Side-chain recognition between a helical minibinder and a muconolactone isomerase domain

The target is a muconolactone isomerase domain-containing protein from Bacteroidota, and the sequence may cover only one domain of it.

Target: MKRIFVDISSDLNRVNNLQELLPKQLEAANVMKEQGVLEHVFVKSGGTGAVLIFKDVEEHTVKELVATLPLAPYFGTIAVNLVEKSF

Starting design, a minibinder of 93 residues: SEEVREKVRRGRRLFREALREEGFSEEEAEKLSRDAILILFAYYVRYPGKFLDLTDEEQVRALLRELKRRARRRGSDSPEELLRVLREFVRSQ

Structure prediction before any mutation:
């Protein structure tokens, strides 16, 4: 089954208003989950980024959705790969 | 956040209905309304003072007309092009 694997690096120490933005980030992500396009979110150890797993949505839309997230101005590298779930 | 979920559901439905009225197929309208509402909502969360009222049918229709106008100037009002125009529109606000 096809998925879009998004690997985000971030430096949360550069987010001056993290207390304001983090709840907004979670709310945006929860809506994406409710609408059926965001399957999983993994927070990297040490707070150095996240991995997002999208399904049932095209890569170009995923790129737009990631770019609209509240924390997006603070993302470092963003890698987007089309993958298939083997099992 | 049930109030937020209700606004998203209503906005998605209004957008889908507007797309159907503009001649998009049921399948196109379903996919595009889902994707568009997610972009709009993510923008609203970041910039709440600039978000249009997604529960207002007239505002939804006006937005769609503007997106189609811009997309047609670029040669196509396909669902994919409408999403690109939407992204650029919200970013320019």
């Amino acid at each position: 089954m096809k998925r879009i694997f998004v690997d985000i690096s971030s430096d949360l120490n550069r987010v001056n208003n993290l207390q304001e933005l983090l709840p907004k980030q979670l709310e945006a992500a929860n809506v994406m989950k409710e609408q059926g396009v965001l399957e999983h979110v993994f927070v990297k150890s040490g707070g150095t980024g996240a991995v997002l797993i999208f399904k049932d949505v095209e890569e170009h839309t995923v790129k737009e959705l990631v770019a609209t997230l509240p924390l997006a101005p603070y993302f470092g590298t963003i890698a987007v790969n089309l993958v298939e779930k083997s099992f | 956040s049930e109030e937020v979920r209700e606004k998203v559901r209503r906005g998605r439905r209004l957008f889908r209905e507007a797309l159907r009225e503009e001649g998009f197929s049921e399948e196109e309208a379903e996919k595009l309304s889902r994707d568009a509402i997610l972009i709009l909502f993510a923008y609203y969360v970041r910039y709440p003072g600039k978000f249009l009222d997604l529960t207002d049918e007239e505002q939804v229709r006006a937005l769609l007309r503007e997106l189609k106008r811009r997309a047609r100037r670029r040669g196509s009002d396909s669902p994919e092009e409408l999403l690109r125009v939407l992204r650029e529109f919200v970013r320019s606000q």

All structures here are predictions, and every change in binding is a computational model's assessment of them, not a measurement.

The binder's second helix lies across the target. Its Leu38 sits among target Val31, Met32, Gln35, Val37 and Leu65, while its Arg34 and Arg46 hydrogen-bond to loop backbone on either side. From the first helix, Arg5 and Arg9 pair with target Glu34, and Arg12 hydrogen-bonds to target Gln35. The fourth helix meets target His60, Glu64 and Ala67. Each mutant is made from and compared with the incumbent, the leading design at that point. Mutations always refer to the binder.

1. R34Y replaces an arginine of the second helix that rests against target Val37 and hydrogen-bonds to the backbone of target Asp56. The mutant is strongly disfavored by the calculation, and no reliable complex emerges. A rigid ring probably cannot reproduce the way arginine lays its flexible chain along a valine while reaching a backbone carbonyl.

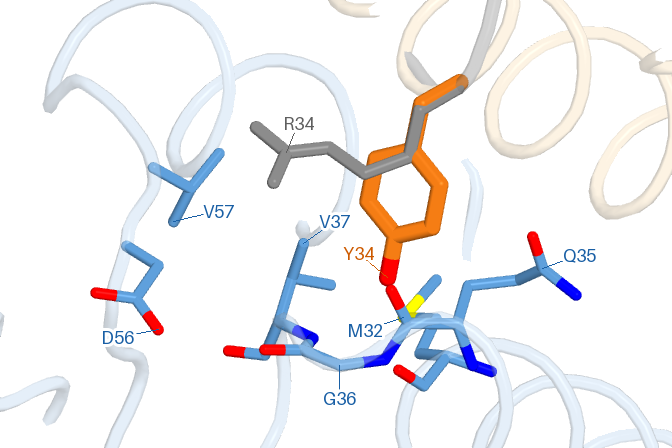
R34Y laid onto the earlier design's pose near target Val37 and Asp56, with the old side chain gray, the new one orange and target residues blue. The close-ups each come from a single predicted structure, whose polar contacts are dashed; the text goes by what most predictions agree on, which may be fewer bonds.

2. V8W/A42Y/R91I alters three helices. Val8 touches target Val31 and Gln35, Ala42 touches target Thr68, and Arg91 hydrogen-bonds to the backbone of target Ala67. Predicted binding is much weaker, and the binder's placement becomes uncertain. Two large rings may crowd spaces that held small side chains, and isoleucine cannot supply the hydrogen bond, but these effects cannot be separated.

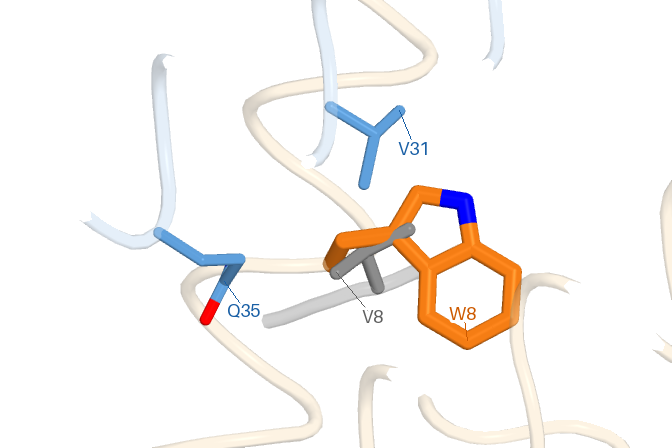
V8W beside target Val31 and Gln35.

3. In D35S/R46H/R91F, the replaced residues are all hydrogen-bonding: Asp35 to target Thr61, Arg46 to the backbone of target Thr68 and Leu69, and Arg91 to that of target Ala67. The mutant is predicted to bind worse. With no dependable structure to inspect, one can only infer that the replacements lack the reach or the polar groups to keep these links.

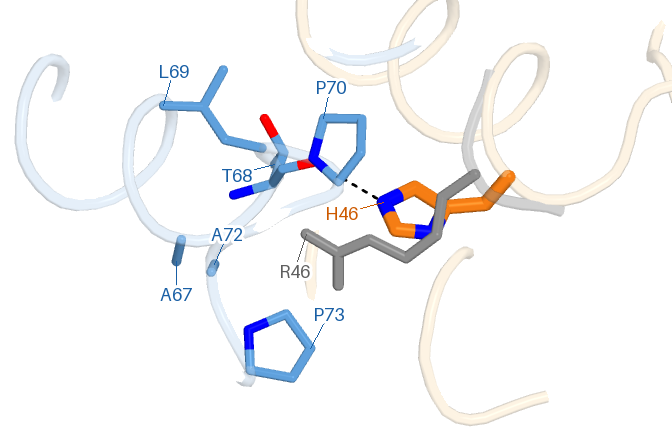
R46H near target Thr68, Leu69 and Pro70.

4. R34N/R46D/R87N exchanges the arginines that bond to the target's backbone at Asp56 and at Thr68 and Leu69, along with Arg87, which forms a salt bridge with target Glu64. The combination is predicted to be severely damaging, and the model finds no convincing arrangement. The new side chains are polar but short, and aspartate would face backbone carbonyls with no hydrogen to donate. Any of the three could be responsible.

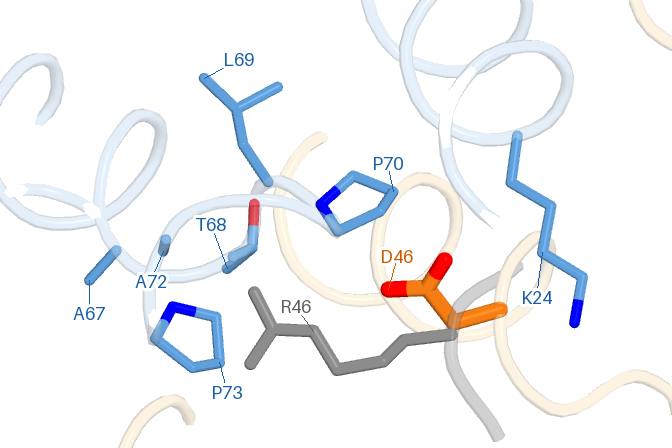
R46D near target Ala67, Thr68, Leu69 and Pro70.

5. V8F/R34L/R91V changes the valine beside target Val31 and Gln35 and the arginines bonded to the backbone of target Asp56 and Ala67. By the model, this mutant is less likely to bind. Its position on the target is unresolved, though added hydrophobic surface seems a poor exchange for these backbone hydrogen bonds.

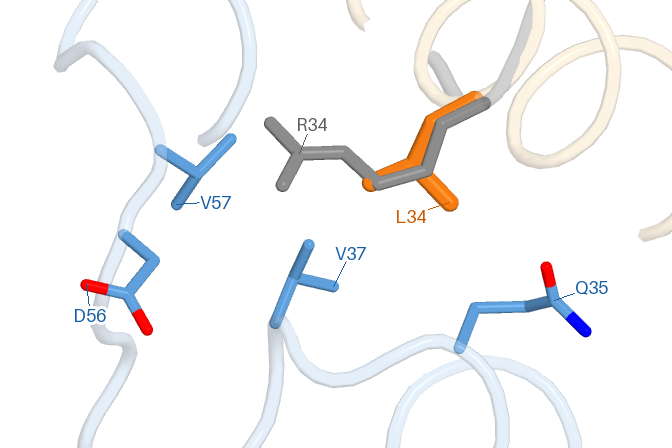
R34L laid onto the earlier design's pose near target Val37 and Asp56.

6. V4N/L38W/A42N involves Val4, which grazes target Glu27 and Val31, Leu38 in the hydrophobic patch around target Met32, and Ala42 beside target Thr68. The calculation heavily disfavors it and yields no trustworthy complex. Tryptophan may be too large for the leucine's place, and asparagine at 42 brings an amide into largely nonpolar surroundings. Neither explanation is tested alone.

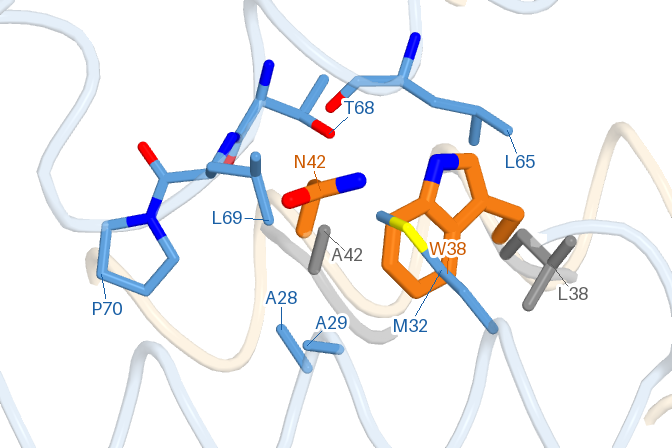
L38W/A42N laid onto the earlier design's pose near target Ala28, Met32, Leu65 and Leu69.

7. V4I/V45I/Y47F makes conservative changes to Val4, at the fringe of target Glu27 and Val31, to Val45, against target Lys24, and to Tyr47, a loop residue with no lasting target contact. The set is predicted to be tolerated, with essentially no change in binding. Both isoleucines reach target Glu27, as does a backbone hydrogen bond from binder Ser1, while Phe47 stays clear. These additions bring no net gain, and the starting design remains the incumbent.

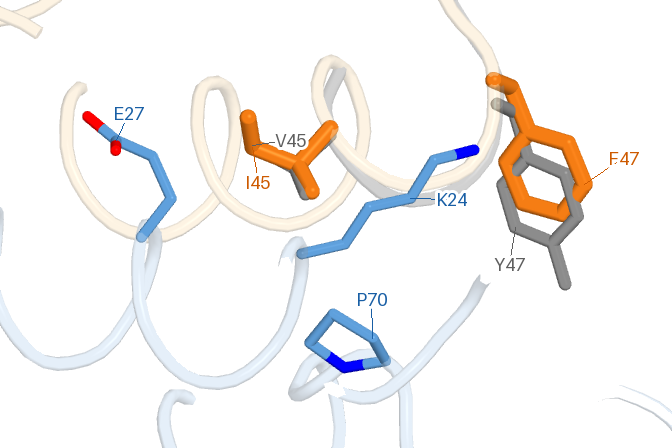
V45I/Y47F with target Lys24, Glu27 and Pro70.

8. R34M again changes the arginine at target Val37 and Asp56, this time to a chain that is also long and flexible. The mutant is predicted to bind far worse, without a credible docked structure. Methionine could plausibly cover the valine but has no positive charge or hydrogen-bond donor. Together with the tyrosine result, this points to the guanidinium group as the feature that matters.

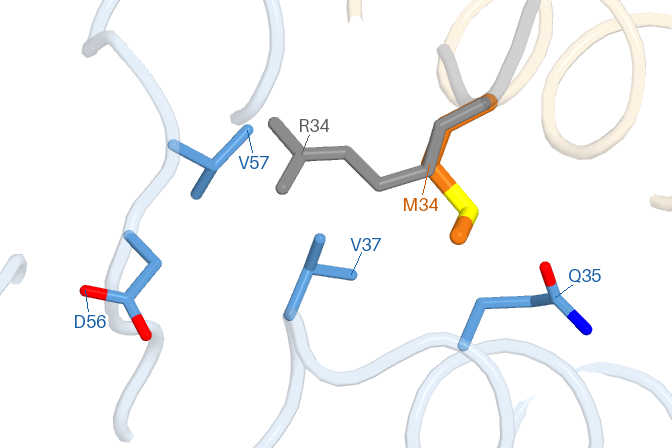
R34M laid onto the earlier design's pose near target Val37 and Asp56.

9. F41L shrinks a second-helix residue that lies against target Glu27 and Val31. Predicted binding is weaker. Leucine keeps the contact with Val31 but not with Glu27, so in this design the ring probably covers surface that the smaller side chain misses.

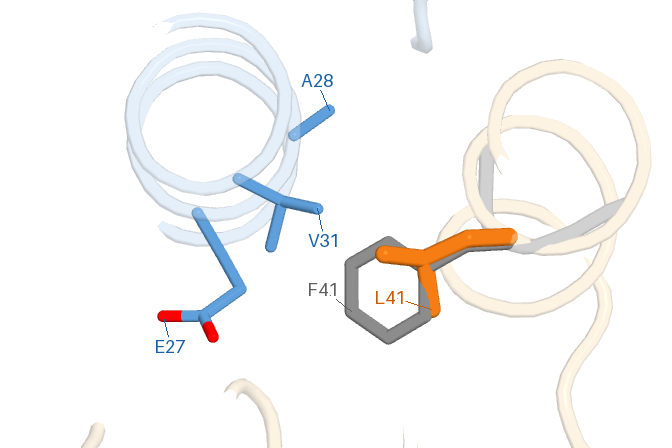
F41L beside target Glu27, Ala28 and Val31.

10. V45I/R72E/R87F combines changes to Val45, next to target Lys24, to Arg72, which is off the interface in the third helix, and to Arg87, the partner of target Glu64. The mutant is favored by the calculation and becomes the incumbent. Ile45 extends to target Glu27 and Pro70, Phe87 lies against target Thr61 and Glu64, and Glu72 makes no steady contact. Binder Arg91 takes over the salt bridge to Glu64, and Ser1 bonds to target Glu27. Meanwhile binder Asp35 loses its hydrogen bond, and Ala42 and Glu80 ease away from the target. Broader packing with the charge pairing preserved may explain the gain, but no single mutation can be credited.

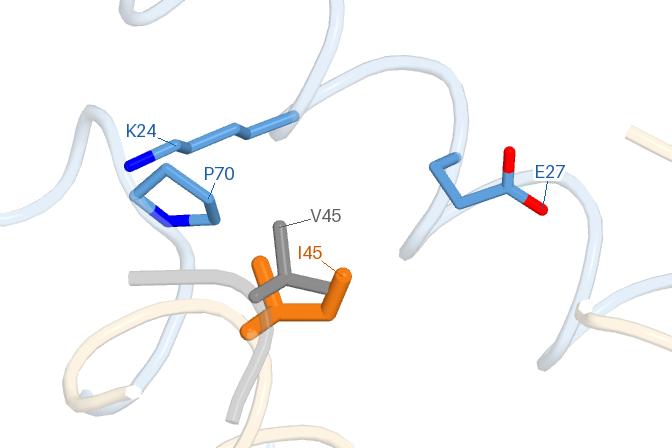
V45I among target Lys24, Glu27 and Pro70.

11. A42I enlarges an alanine that now only brushes target Thr68. The change is predicted to be advantageous and is carried forward. Isoleucine contacts target Ala28, Met32, Thr68 and Leu69, apparently filling a nonpolar hollow between two helices. Binder Arg46 recovers its backbone hydrogen bonds to target Thr68 and Leu69, while Phe41 loses touch with target Val31. The earlier mutants with tyrosine or asparagine here carried other changes, but are consistent with a hollow that prefers a medium-sized aliphatic group.

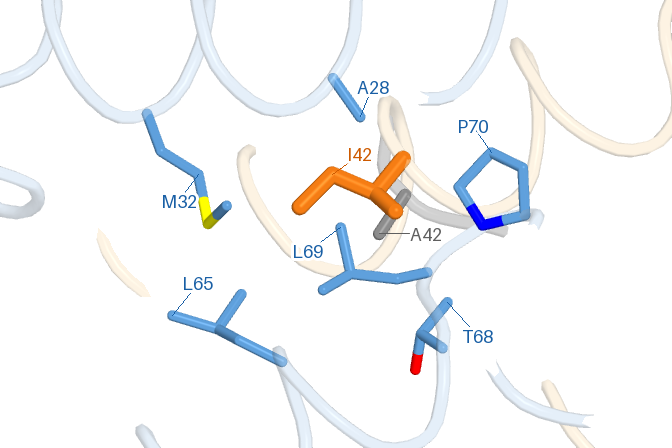
A42I among target Ala28, Met32, Thr68 and Leu69.

12. V4I is now made alone, on a valine that has come to rest against target Glu27. Predicted binding is stronger, and the mutant becomes the incumbent. Isoleucine touches the same residue, so the contacts do not explain the gain. The mutation was part of an indifferent set in mutant 7, suggesting that its effect depends on the rest of the sequence.

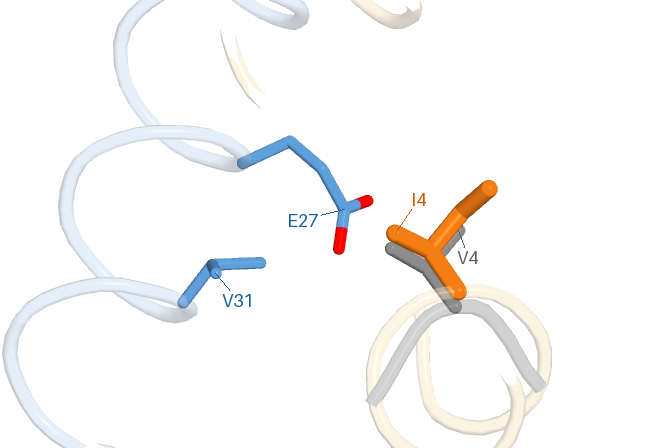
V4I beside target Glu27 and Val31.

13. D35R reverses the charge of an aspartate lying against target Thr61. By the model, the mutant is much less likely to bind. Arg35 forms a salt bridge with target Glu58, touches Val57 and hydrogen-bonds to the backbone of Asp56. Binder Arg34, however, loses both Asp56 and Val37 and turns to the backbone of target Gln35, and binder Ile39 leaves target Glu64. The new arginine appears to displace its neighbor, at a cost that its own contacts do not repay.

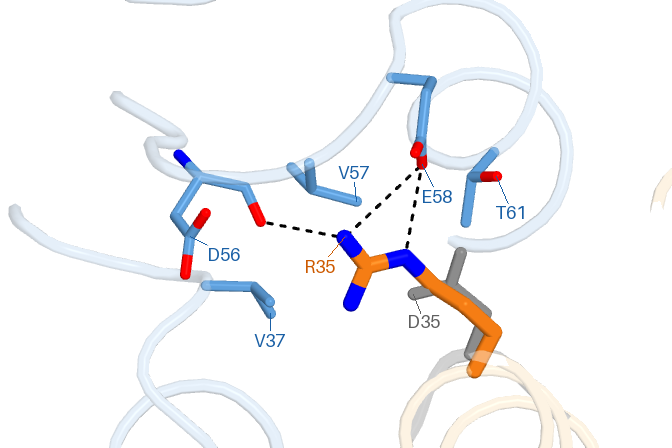
D35R near target Asp56, Val57, Glu58 and Thr61.

14. I42V trims one carbon from the residue seated among target Ala28, Met32, Thr68 and Leu69. The calculation disfavors it. Valine no longer reaches Met32, and the salt bridge from binder Lys31 to target Glu58 also disappears. The hollow seems to need the full length of isoleucine.

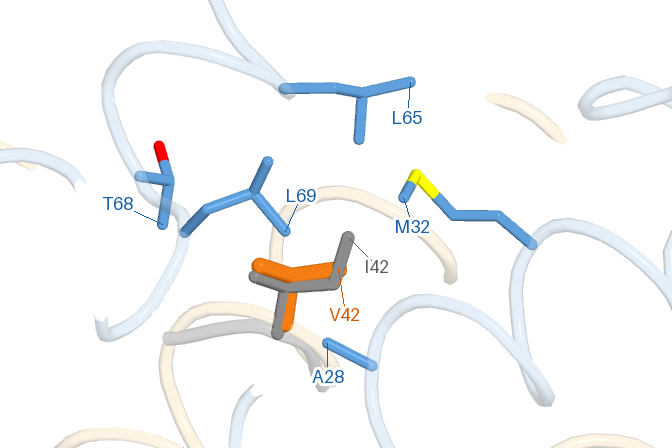
I42V among target Ala28, Met32, Thr68 and Leu69.

15. F41A/K50A/D77E changes Phe41 and the loop residues Lys50 and Asp77, none of which holds a steady target contact in the incumbent. The mutant is predicted to bind better and is retained. Ala41 just grazes target Val31, and the loop positions remain unengaged, so the contacts offer no clear cause. Unlike in mutant 9, the ring had already left the target, which may be why it can now be spared.

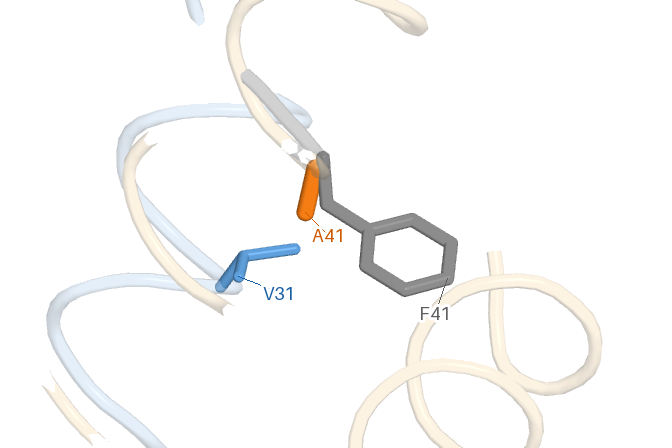
F41A beside target Val31.

16. F51G removes a loop side chain that has no persistent contact with the target. Predicted binding is about the same, and the incumbent stands. Glycine makes no contact either, as expected for a position away from the interface.

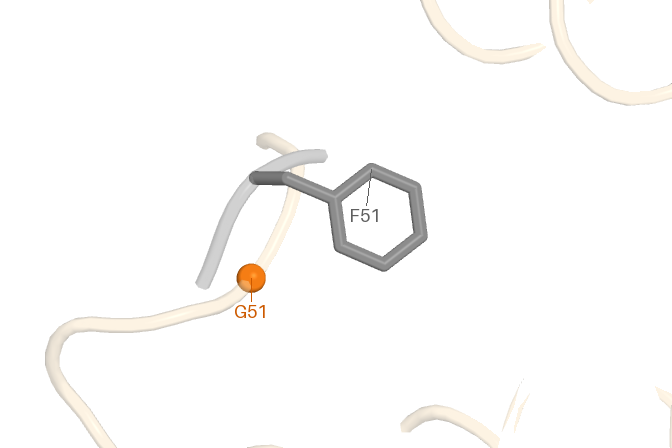
F51G, with no target residue close enough to be drawn.

The best design overall is mutant 15, which carries V4I/F41A/A42I/V45I/K50A/R72E/D77E/R87F. It is predicted to bind far better than the starting design, and its interface is modelled with confidence.

Final design: SEEIREKVRRGRRLFREALREEGFSEEEAEKLSRDAILILAIYYIRYPGAFLDLTDEEQVRALLRELKRRAERRGSESPEELLRVLFEFVRSQ

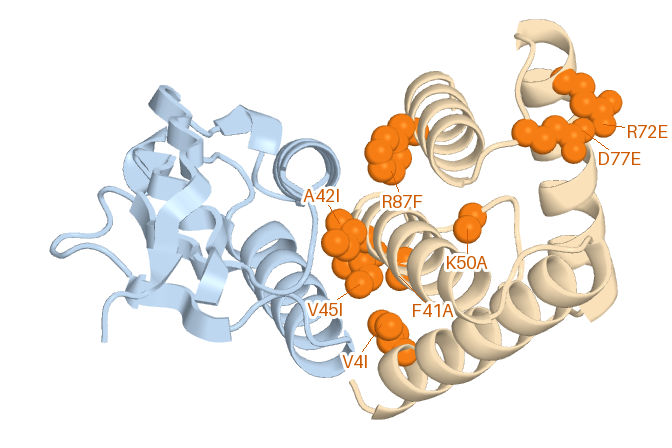
The whole final complex, with the target pale blue, the binder pale orange and side chains that differ from the start as orange spheres.

The predictions favor a binder that lays aliphatic side chains along the target's nonpolar surface. Binder Leu38 covers target Val31, Met32 and Val37, and Ile42 fills the space among target Ala28, Met32, Thr68 and Leu69, where both alanine and valine do less well. Isoleucine at binder position 4 helps beside target Glu27, while Ile45 and Phe87 belong to the favored design without having been tested singly.

Around this core, the predictions favor long, positively charged side chains. Binder Arg34 at the backbone of target Asp56 has the clearest support, and Arg46 engages the backbone from target Ala67 to Leu69. The final design also pairs binder Arg5, Arg9, Lys31 and Arg91 with the target's glutamates. Best avoided are replacing Arg34 and placing a competing arginine at 35. On the weaker evidence of combined mutations, so are shortening Arg46 and putting bulky rings at 8, 38 or 42.